# Antibody Fv replacements at the sheet and helix of a bacterial pleckstrin homology domain

The surface covered by the antibody Fv ran from a β-sheet face bearing tyrosine, valine and threonine side chains, over an exposed leucine and aspartate, to a neighbouring helix. It belonged to a bacterial pleckstrin homology domain-containing protein from Paenibacillus. All structures and binding effects described here were computed, and none was measured.

Target sequence: MKWVAQLPYYKIQREIKDGEQRSITCNRLMYLYKDRVVTRHREFPIKDILDMSYRSMGGSEGMFYLYTSKGVYTYLVECDPESFIDTFKEQQMNKIERTGRP

Starting Fv: VH: QVQLVQSGAEVKKPGASVKVSCKASGYSESSPFVNWMRQAPGQGLEWMGWILPWKRVTTYADKFQGRVTFTLDTSISTAYMELSRLRSDDTAVYYCARNDKDHLLALPYWGQGTLVTVSS VL: DVVMTQSPLSLPVTLGQPASISCRSSQSLENPDGIILLHWYLQKPGQSPQLLIYLASNRFSGVPDRFSGSGSGTDFTLKISRVEAEDVGVYYCMQNFRQYPTFGQGTKLEIK

Backbone model:
């Protein structure tokens, strides 16, 4: 099944090497499918996703929020995820118009 | 500055319904959720549920499921809460509140409250 | 549902003295990314609630720096370093870790 949108995000991992703490940036991709959102470690059925939003932290960096029936998940992003969010919302609006259901 | 203005106080008899309005003004971006709370006299805050405006998906607290309905009229930026089969213990001040993207699901914007009195 | 338990429920305080309000949740309020979905509100007499602290420790715009929030896991604290007359009212913690927000019972702060 082909994804319809993708969003680069990153995670900062702390590592101890030679008794010294370091931070490593791990770049990852989030994929939007018709029926799910897939991240490195999680899969979210679309029916469980309520909304998506973004808070800029200055410059191009920010925090992407995934609101689900099981809680809020957060992801660091280096660019405005507007197109990813818009694709999700457009996909949901088209489903509502076609079926009459959220 | 965002403002939420609610409809005026109401007096109802048991078994009736009440519909409270909440009109938004000064709002510059979509809010993810419109929340409804109530507060009985001398009591704490109680969350009744929320509606997601763009998707029109509602979530009701279990206690109110089957008696409450949230609706929207986006043409006048107004949300409504209707509570049916009123009882004397539904006497409370009812609040609407909205979040914004900068504060996640915290509620920086509250209406002034609407007193609903249910008495015979 | 996540049960929020506040203590004390009544808090008489002398003007200029510190105050501390505890809030305990029945489940951890941290999501996997360490974000704490706990907020504090003040309802002054005759007024709607107003947001004081969001995400456990961030002061909302216009809130004086004598207010501070802290805590993690299931235990959270709101502190007022020096109580002023305008601080009178009922303080609520609220969680929305799940999509169903729940409030603590409230702590009524009074000047004695």
């Amino acid at each position: 099944m082909k994804w319809v949108a993708q969003l680069p995000y990153y995670k900062i991992q702390r590592e101890i090497k030679d008794g010294e703490q370091r931070s490593i940036t791990c770049n990852r991709l989030m994929y939007l499918y018709k029926d799910r959102v897939v991240t490195r470690h999680r899969e979210f059925p679309i029916k469980d996703i309520l909304d998506m939003s973004y808070r800029s932290m200055g410059g191009s960096e920010g925090m992407f929020y995934l609101y689900t029936s099981k809680g809020v998940y957060t992801y660091l992003v280096e660019c405005d995820p507007e197109s990813f969010i818009d694709t999700f919302k457009e996909q949901q609006m088209n489903k509502i118009e076609r079926t009459g259901r959220p | 500055q965002v403002q939420l203005v609610q409809s005026g106080a109401e007096v109802k008899k048991p078994g009736a319904s009440v519909k409270v309005s909440c009109k938004a003004s000064g709002y510059s971006e979509s809010s993810p959720f419109v929340n409804w709370m109530r507060q009985a006299p001398g009591q704490g805050l109680e969350w009744m549920g929320w509606i997601l405006p763009w998707k029109r998906v509602t979530t009701y607290a279990d206690k109110f499921q089957g008696r409450v309905t949230f609706t929207l009229d986006t043409s006048i930026s107004t949300a409504y809460m209707e509570l049916s089969r009123l009882r004397s213990d539904d006497t409370a001040v009812y609040y609407c509140a909205r979040n914004d993207k900068d504060h996640l699901l915290a509620l920086p914007y509250w209406g002034q409250g609407t007193l609903v009195t249910v008495s015979s | 549902d996540v049960v929020m338990t506040q203590s004390p429920l009544s808090l008489p305080v002398t003007l200029g003295q510190p105050a501390s309000i505890s809030c305990r949740s029945s489940q951890s309020l941290e999501n996997p990314d360490g974000i704490i979905l706990l907020h504090w509100y003040l309802q002054k007499p005759g007024q709607s609630p107003q947001l004081l602290i969001y995400l456990a420790s961030n002061r909302f715009s216009g809130v004086p720096d004598r207010f501070s929030g802290s805590g993690s896991g299931t235990d959270f604290t709101l502190k007022i370093s020096r109580v002023e007359a305008e601080d009178v009212g009922v303080y609520y913690c609220m969680q929305n870790f799940r999509q169903y927000p729940t409030f603590g019972q409230g702590t009524k702060l009074e000047i004695k």

Residues are numbered sequentially along each chain, without an antibody scheme. Binder residues are labelled heavy or light, and all others belong to the target. Each mutant was made from, and compared with, the baseline, meaning the best design up to that point.

## The heavy-chain and light-chain flanks

Mutant 1 had arginine in place of heavy Pro32, aspartate in place of heavy Trp54 and valine in place of light Asp33. It ranked far worse than the starting design and could not be placed reliably on the target. In CDR-H2, the tryptophan had hydrogen-bonded to Asp51 and rested against helix residues Phe88, Lys89, Gln92 and Met93. The CDR-H1 proline had only grazed Asp51, while light Asp33 in CDR-L1 had hydrogen-bonded to the side chain and backbone of Thr74. Trading a broad ring for a negative charge beside Asp51 was plausibly costly, although both flanks changed at once.

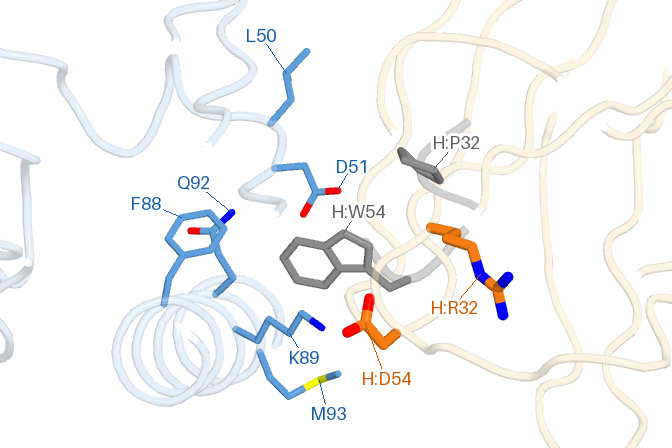
Aspartate in place of heavy Trp54 and arginine in place of heavy Pro32 near target Asp51, Phe88 and Met93, with old side chains gray, new ones orange and target residues blue. Each close-up shows one of several predicted models, with close polar atoms joined by dashes; some don't hold up in repeat predictions, and the text doesn't count them.

Mutant 2 carried serine in place of heavy Val57, alanine in place of heavy Asp102 and tyrosine in place of light Gln99, and it underperformed in silico. The valine had packed against Pro102, the CDR-H3 aspartate had brushed Arg55, and the CDR-L3 glutamine had just reached Ser69. No dependable complex emerged, and these modest original contacts did not reveal which replacement mattered.

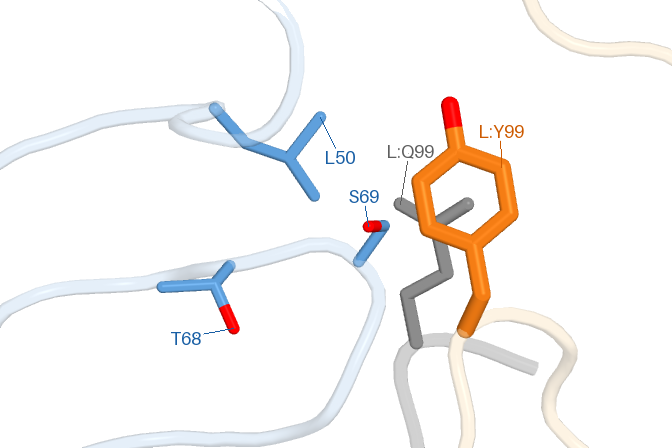
Tyrosine in place of light Gln99, with target Leu50, Thr68 and Ser69.

Mutant 3 combined lysine in place of heavy Val57, glutamate in place of light Asp33 and valine in place of light Ile35. The predicted effect was positive, and it became the baseline. The lysine kept the contact with Pro102, and the smaller valine still lay against Thr74. The glutamate gave up the aspartate's hydrogen bonds and only skimmed Lys11 and Thr74, while heavy Lys55 moved its hydrogen bond from the backbone of Ile49 to that of Leu50. A longer acidic side chain may have suited the positive charge of Lys11, but the contacts offered no clear explanation.

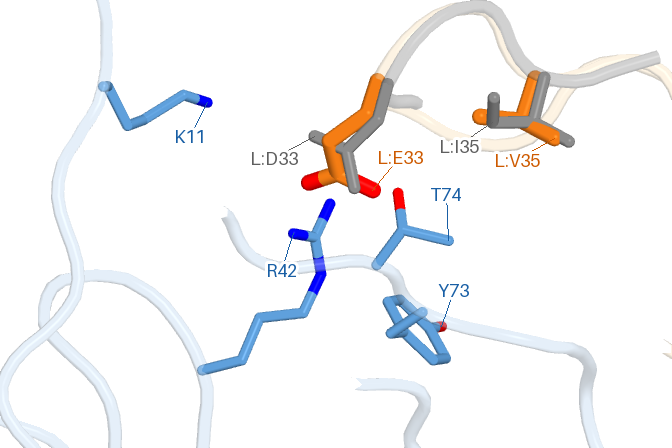
Glutamate in place of light Asp33 and valine in place of light Ile35, with target Lys11, Arg42, Tyr73 and Thr74.

## CDR-H3 over the sheet and CDR-H2 beside Leu50

Lysine in place of heavy Leu104, the sole replacement in mutant 4, was predicted to be very harmful. The leucine had lain on Tyr65 and Tyr67 of the sheet, and with lysine the Fv found no convincing position. The aromatic patch probably favored a branched nonpolar partner over a charged group that would have to shed water to sit there.

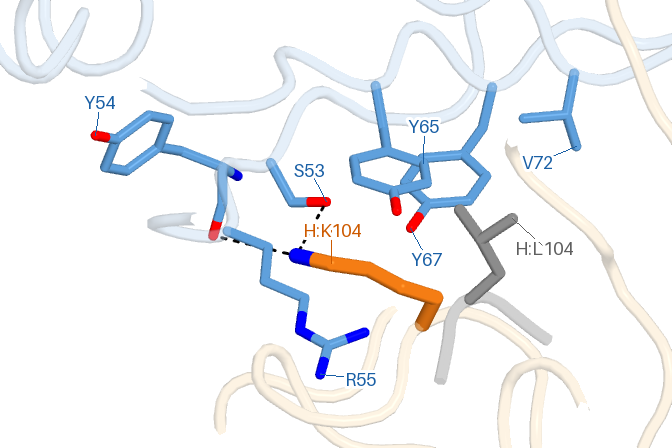
Lysine in place of heavy Leu104, with target Arg55, Tyr65, Tyr67 and Val72.

Mutant 5, with leucine in place of heavy Lys55, was predicted to bind much more weakly. The lysine had donated a hydrogen bond to the Leu50 backbone, whereas leucine, whose side chain has no donor, leaned on Ile96 in the helix. Nearby binder residues gained packing around Leu50 and Asp51, but heavy Trp54 stopped packing against Asp51, heavy Lys57 left Pro102, and light Asn31 lost its bond to the Val72 backbone. The lysine may therefore have helped to align the Fv in a way that added nonpolar contact could not.

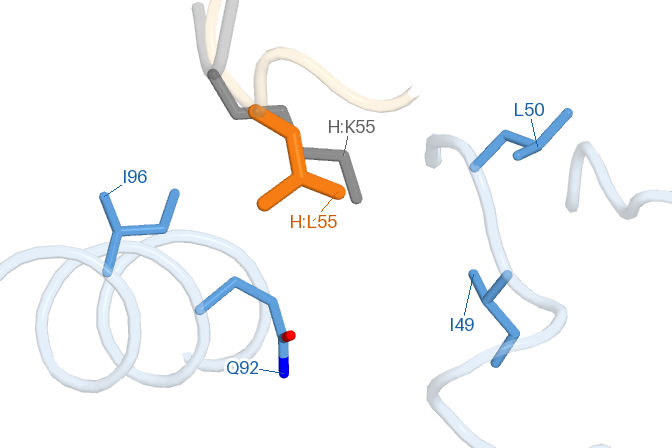
Leucine in place of heavy Lys55, with target Ile49, Leu50, Gln92 and Ile96.

Mutant 6 had leucine in place of heavy Lys55, leucine in place of heavy Asp100 and valine in place of heavy His103. It underperformed the baseline by a wide margin in silico. Heavy Leu55 now met Pro102, and the hydrogen bond to Leu50 disappeared, as did those from heavy Trp54 to Asp51 and from light Asn31 to Val72. Neither CDR-H3 position touched the target consistently before or after. The lysine replacement, already unfavorable alone, could have accounted for the result.

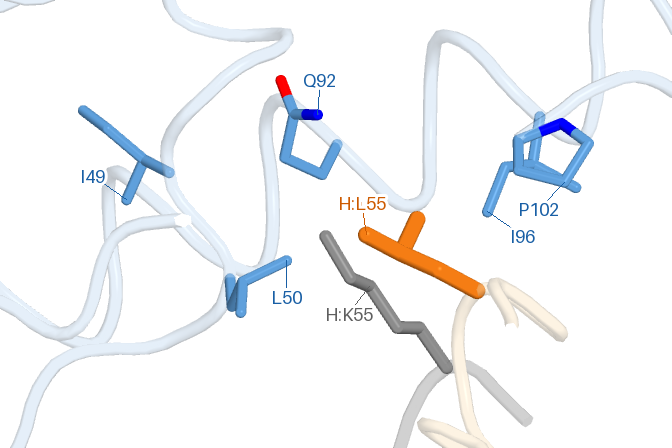
Leucine in place of heavy Lys55, with target Ile49, Leu50, Ile96 and Pro102.

Mutant 7 isolated valine in place of heavy His103 and ranked worse. Neither side chain held a lasting contact with the target. Elsewhere, heavy Leu105 gained packing with Val72 and light Glu33 formed a salt bridge with Arg42, but heavy Lys55 lost its bond to Leu50. An indirect effect of the β-branched valine on the shape of CDR-H3 was possible.

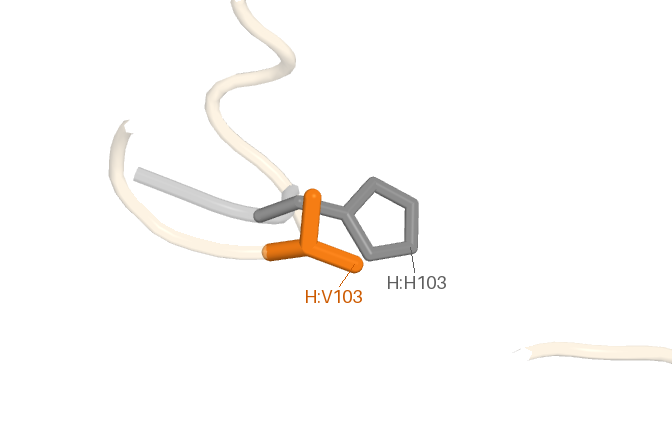
Valine in place of heavy His103, with no target residue near enough to be drawn.

In mutant 8, tyrosine in place of heavy Pro32 accompanied leucine in place of heavy Lys55 and lysine in place of heavy Leu104. The predicted effect was strongly negative, and the binding geometry was left uncertain. The side chains that had bonded to Leu50 and covered Tyr65 and Tyr67 were both gone. Because each of those replacements had fared badly alone, little could be learned about the proline, which had made only glancing contact with Asp51.

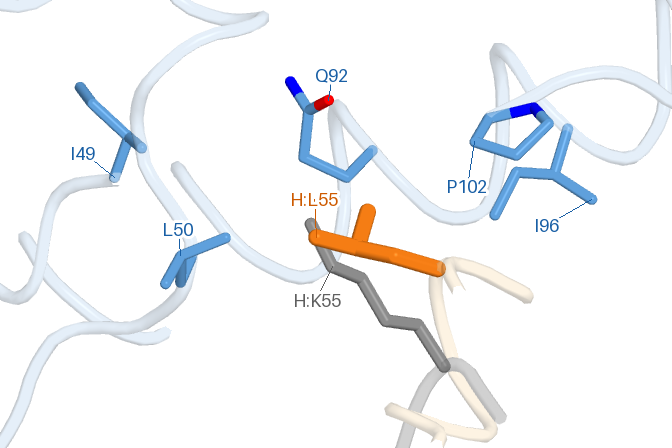
Leucine in place of heavy Lys55, shown with target Ile49, Leu50, Gln92, Ile96 and Pro102.

## CDR-L2 and the loops around Val72 and Thr74

Mutant 9 placed aspartate in place of light Asn58 and was predicted to bind more weakly. This CDR-L2 position made no stable target contact with either residue. Heavy Lys55 again lost its bond to Leu50, but the contacts did not show how an added charge on the other chain could cause that.

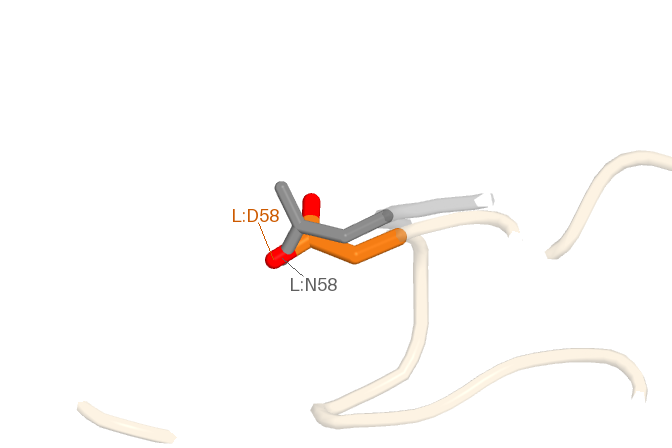
Aspartate in place of light Asn58, with no target residue within drawing range.

Mutant 10 contained isoleucine in place of heavy Lys101, serine in place of light Asn31 and alanine in place of light Phe60. It outperformed the baseline in silico, and all three replacements were carried forward. The lysine had hovered by Ser53, Tyr54, Arg55 and Tyr65, whereas isoleucine settled against Ser53 and brought no like charge near Arg55. The shorter serine dropped the asparagine's bond to the Val72 backbone but kept one to Thr74 and also packed there. Light position 60 stayed out of steady contact. Heavy Trp50 and heavy Lys55 gained packing with Leu50, the latter also bonding to the Ile49 backbone, while light Pro32 left Arg42 and Tyr73. Reduced repulsion and a closer fit at Thr74 were both plausible causes, but neither was isolated.

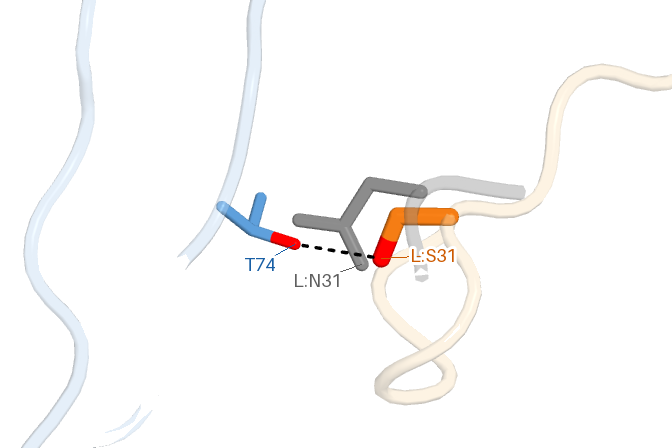
Serine in place of light Asn31 beside target Thr74, with the old binder laid onto the new pose.

Mutant 11 had tyrosine in place of heavy Lys57, glycine in place of heavy Leu104 and valine in place of light Phe97, and ranked far worse. The tyrosine packed against Leu50 and Ser69, where the lysine had only brushed Leu50 and Pro102. Glycine, however, retained little of the leucine's contact with Tyr65, and the backbone-to-backbone hydrogen bond from light position 97 to Val72 was lost. The Fv shifted, bringing heavy Phe33 and heavy Trp50 onto Val72 and taking heavy Trp54 off Phe88. Weakened anchoring on the sheet may have allowed this movement.

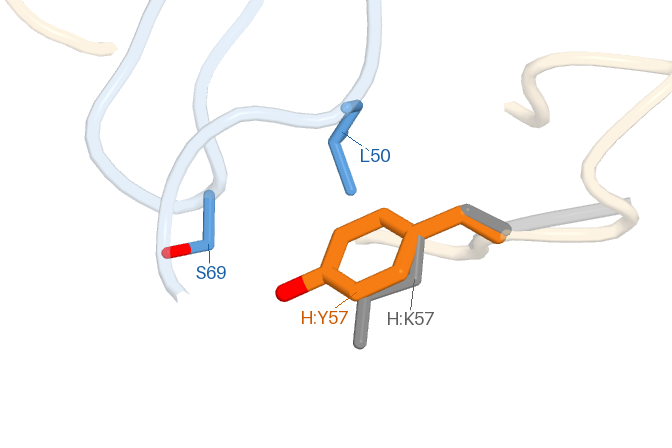
Tyrosine in place of heavy Lys57 near target Leu50 and Ser69, with the old binder laid onto the new pose.

Asparagine in place of light Glu33, in mutant 12, had a large negative predicted effect. In this baseline the glutamate lay across Met63 and Leu76 and hydrogen-bonded to Thr74, but the mutant yielded no trustworthy arrangement. Asparagine is both shorter and neutral. Since the equally short aspartate had supported a complex in the starting design, loss of charge near Lys11 may have mattered alongside loss of reach.

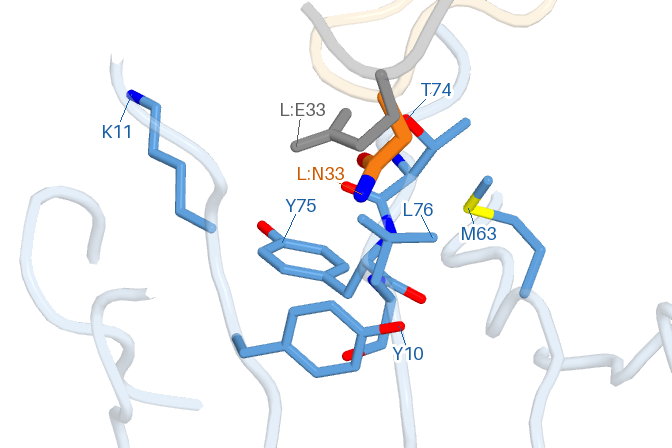
Asparagine in place of light Glu33, laid onto the earlier design's pose, with target Lys11, Met63, Thr74 and Leu76.

## The surroundings of Tyr65 and the helix contact

Mutant 13, with phenylalanine in place of light Leu37, was predicted to bind more tightly and became the baseline. The leucine had packed against Val72 alone, whereas the ring spanned Tyr65, Val72 and Thr74. Light Glu33 also gained packing with Thr74, and light Val35 lost contact with Met63. The larger, flat side chain probably filled space over the sheet that leucine had left open.

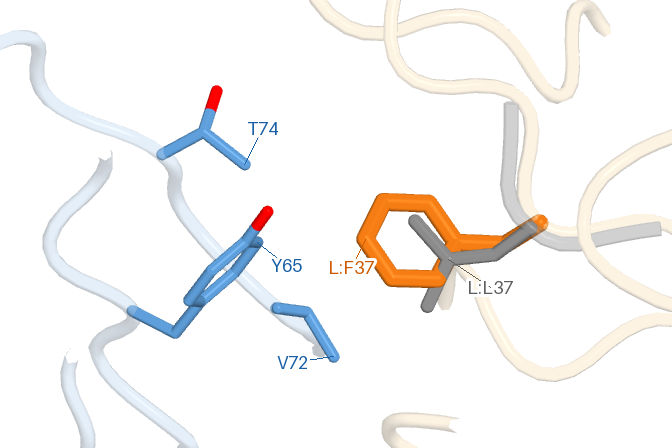
Phenylalanine in place of light Leu37, with target Tyr65, Val72 and Thr74.

Mutant 14 introduced lysine in place of heavy Leu104 into this baseline and greatly underperformed in silico. The leucine had still rested on Tyr65, and once more no well-defined complex was obtained. The added phenylalanine contact with that tyrosine apparently could not make up for a charge on the patch.

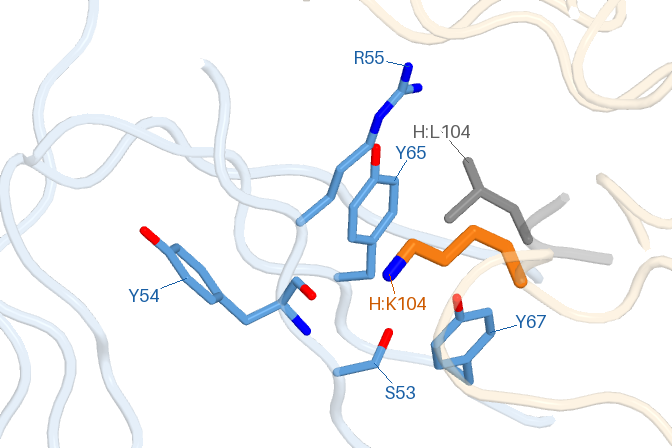
Lysine in place of heavy Leu104, with target Ser53, Tyr54, Arg55, Tyr65 and Tyr67.

Mutant 15 combined serine in place of heavy Trp54, lysine in place of heavy Leu104 and tyrosine in place of light Pro101. Together they were predicted to be very harmful, and the Fv could not be positioned with confidence. Serine was presumably too small to bridge Asp51 and the helix as tryptophan had, while the proline had made no regular target contact. The lysine, replacing the leucine on Tyr65, had caused a large decline alone, so the other two replacements could not be judged.

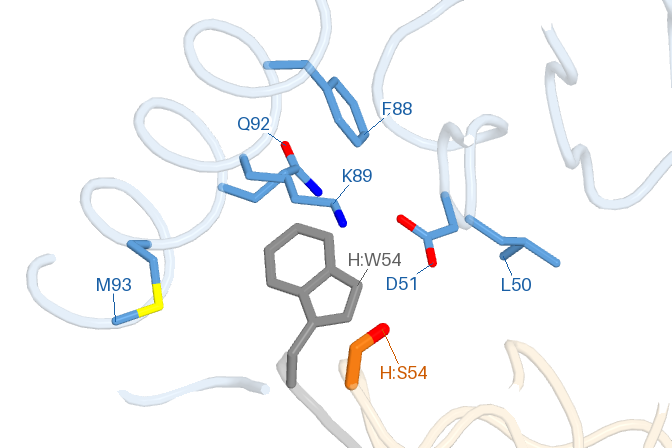
Serine in place of heavy Trp54, with target Asp51, Phe88, Lys89, Gln92 and Met93.

## The whole interface

Mutant 13 was the best design overall, ranking far better than the start with a confidently predicted interface. It retained heavy Lys57 and heavy Ile101, together with the light-chain replacements Ser31, Glu33, Val35, Phe37 and Ala60.

Final Fv: VH: QVQLVQSGAEVKKPGASVKVSCKASGYSESSPFVNWMRQAPGQGLEWMGWILPWKRKTTYADKFQGRVTFTLDTSISTAYMELSRLRSDDTAVYYCARNDIDHLLALPYWGQGTLVTVSS VL: DVVMTQSPLSLPVTLGQPASISCRSSQSLESPEGVIFLHWYLQKPGQSPQLLIYLASNRASGVPDRFSGSGSGTDFTLKISRVEAEDVGVYYCMQNFRQYPTFGQGTKLEIK

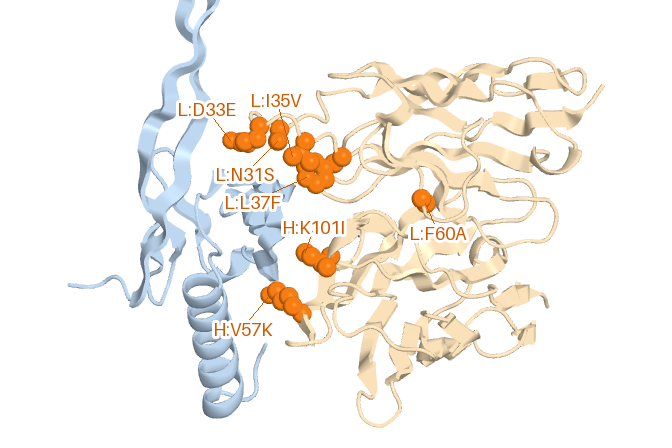
The final complex, with the target pale blue, the binder pale orange and side chains that differ from the start as orange spheres.

On the heavy chain, the predictions favored tryptophan at position 54 to join Asp51 to the helix, a hydrogen-bonding lysine at 55 for the Ile49 and Leu50 backbone, and nonpolar leucines at 104 and 105 over Tyr65 and Tyr67. Heavy Phe33, heavy Trp50 and heavy Leu52 gave Leu50 a hydrophobic surround.

On the light chain, they favored an aromatic ring at position 37, a small polar residue at 31 beside Thr74, and glutamate at 33, which formed a salt bridge with Lys11 in the final model. CDR-L3 added hydrogen bonds to the backbone of Lys70 and Val72.

The predictions argued most clearly against lysine at heavy 104, leucine at heavy 55 and asparagine at light 33, while the case against shrinking heavy Trp54 rested only on combined replacements. They also disfavored valine at heavy 103 and aspartate at light 58, so positions without direct target contact were not always free to change.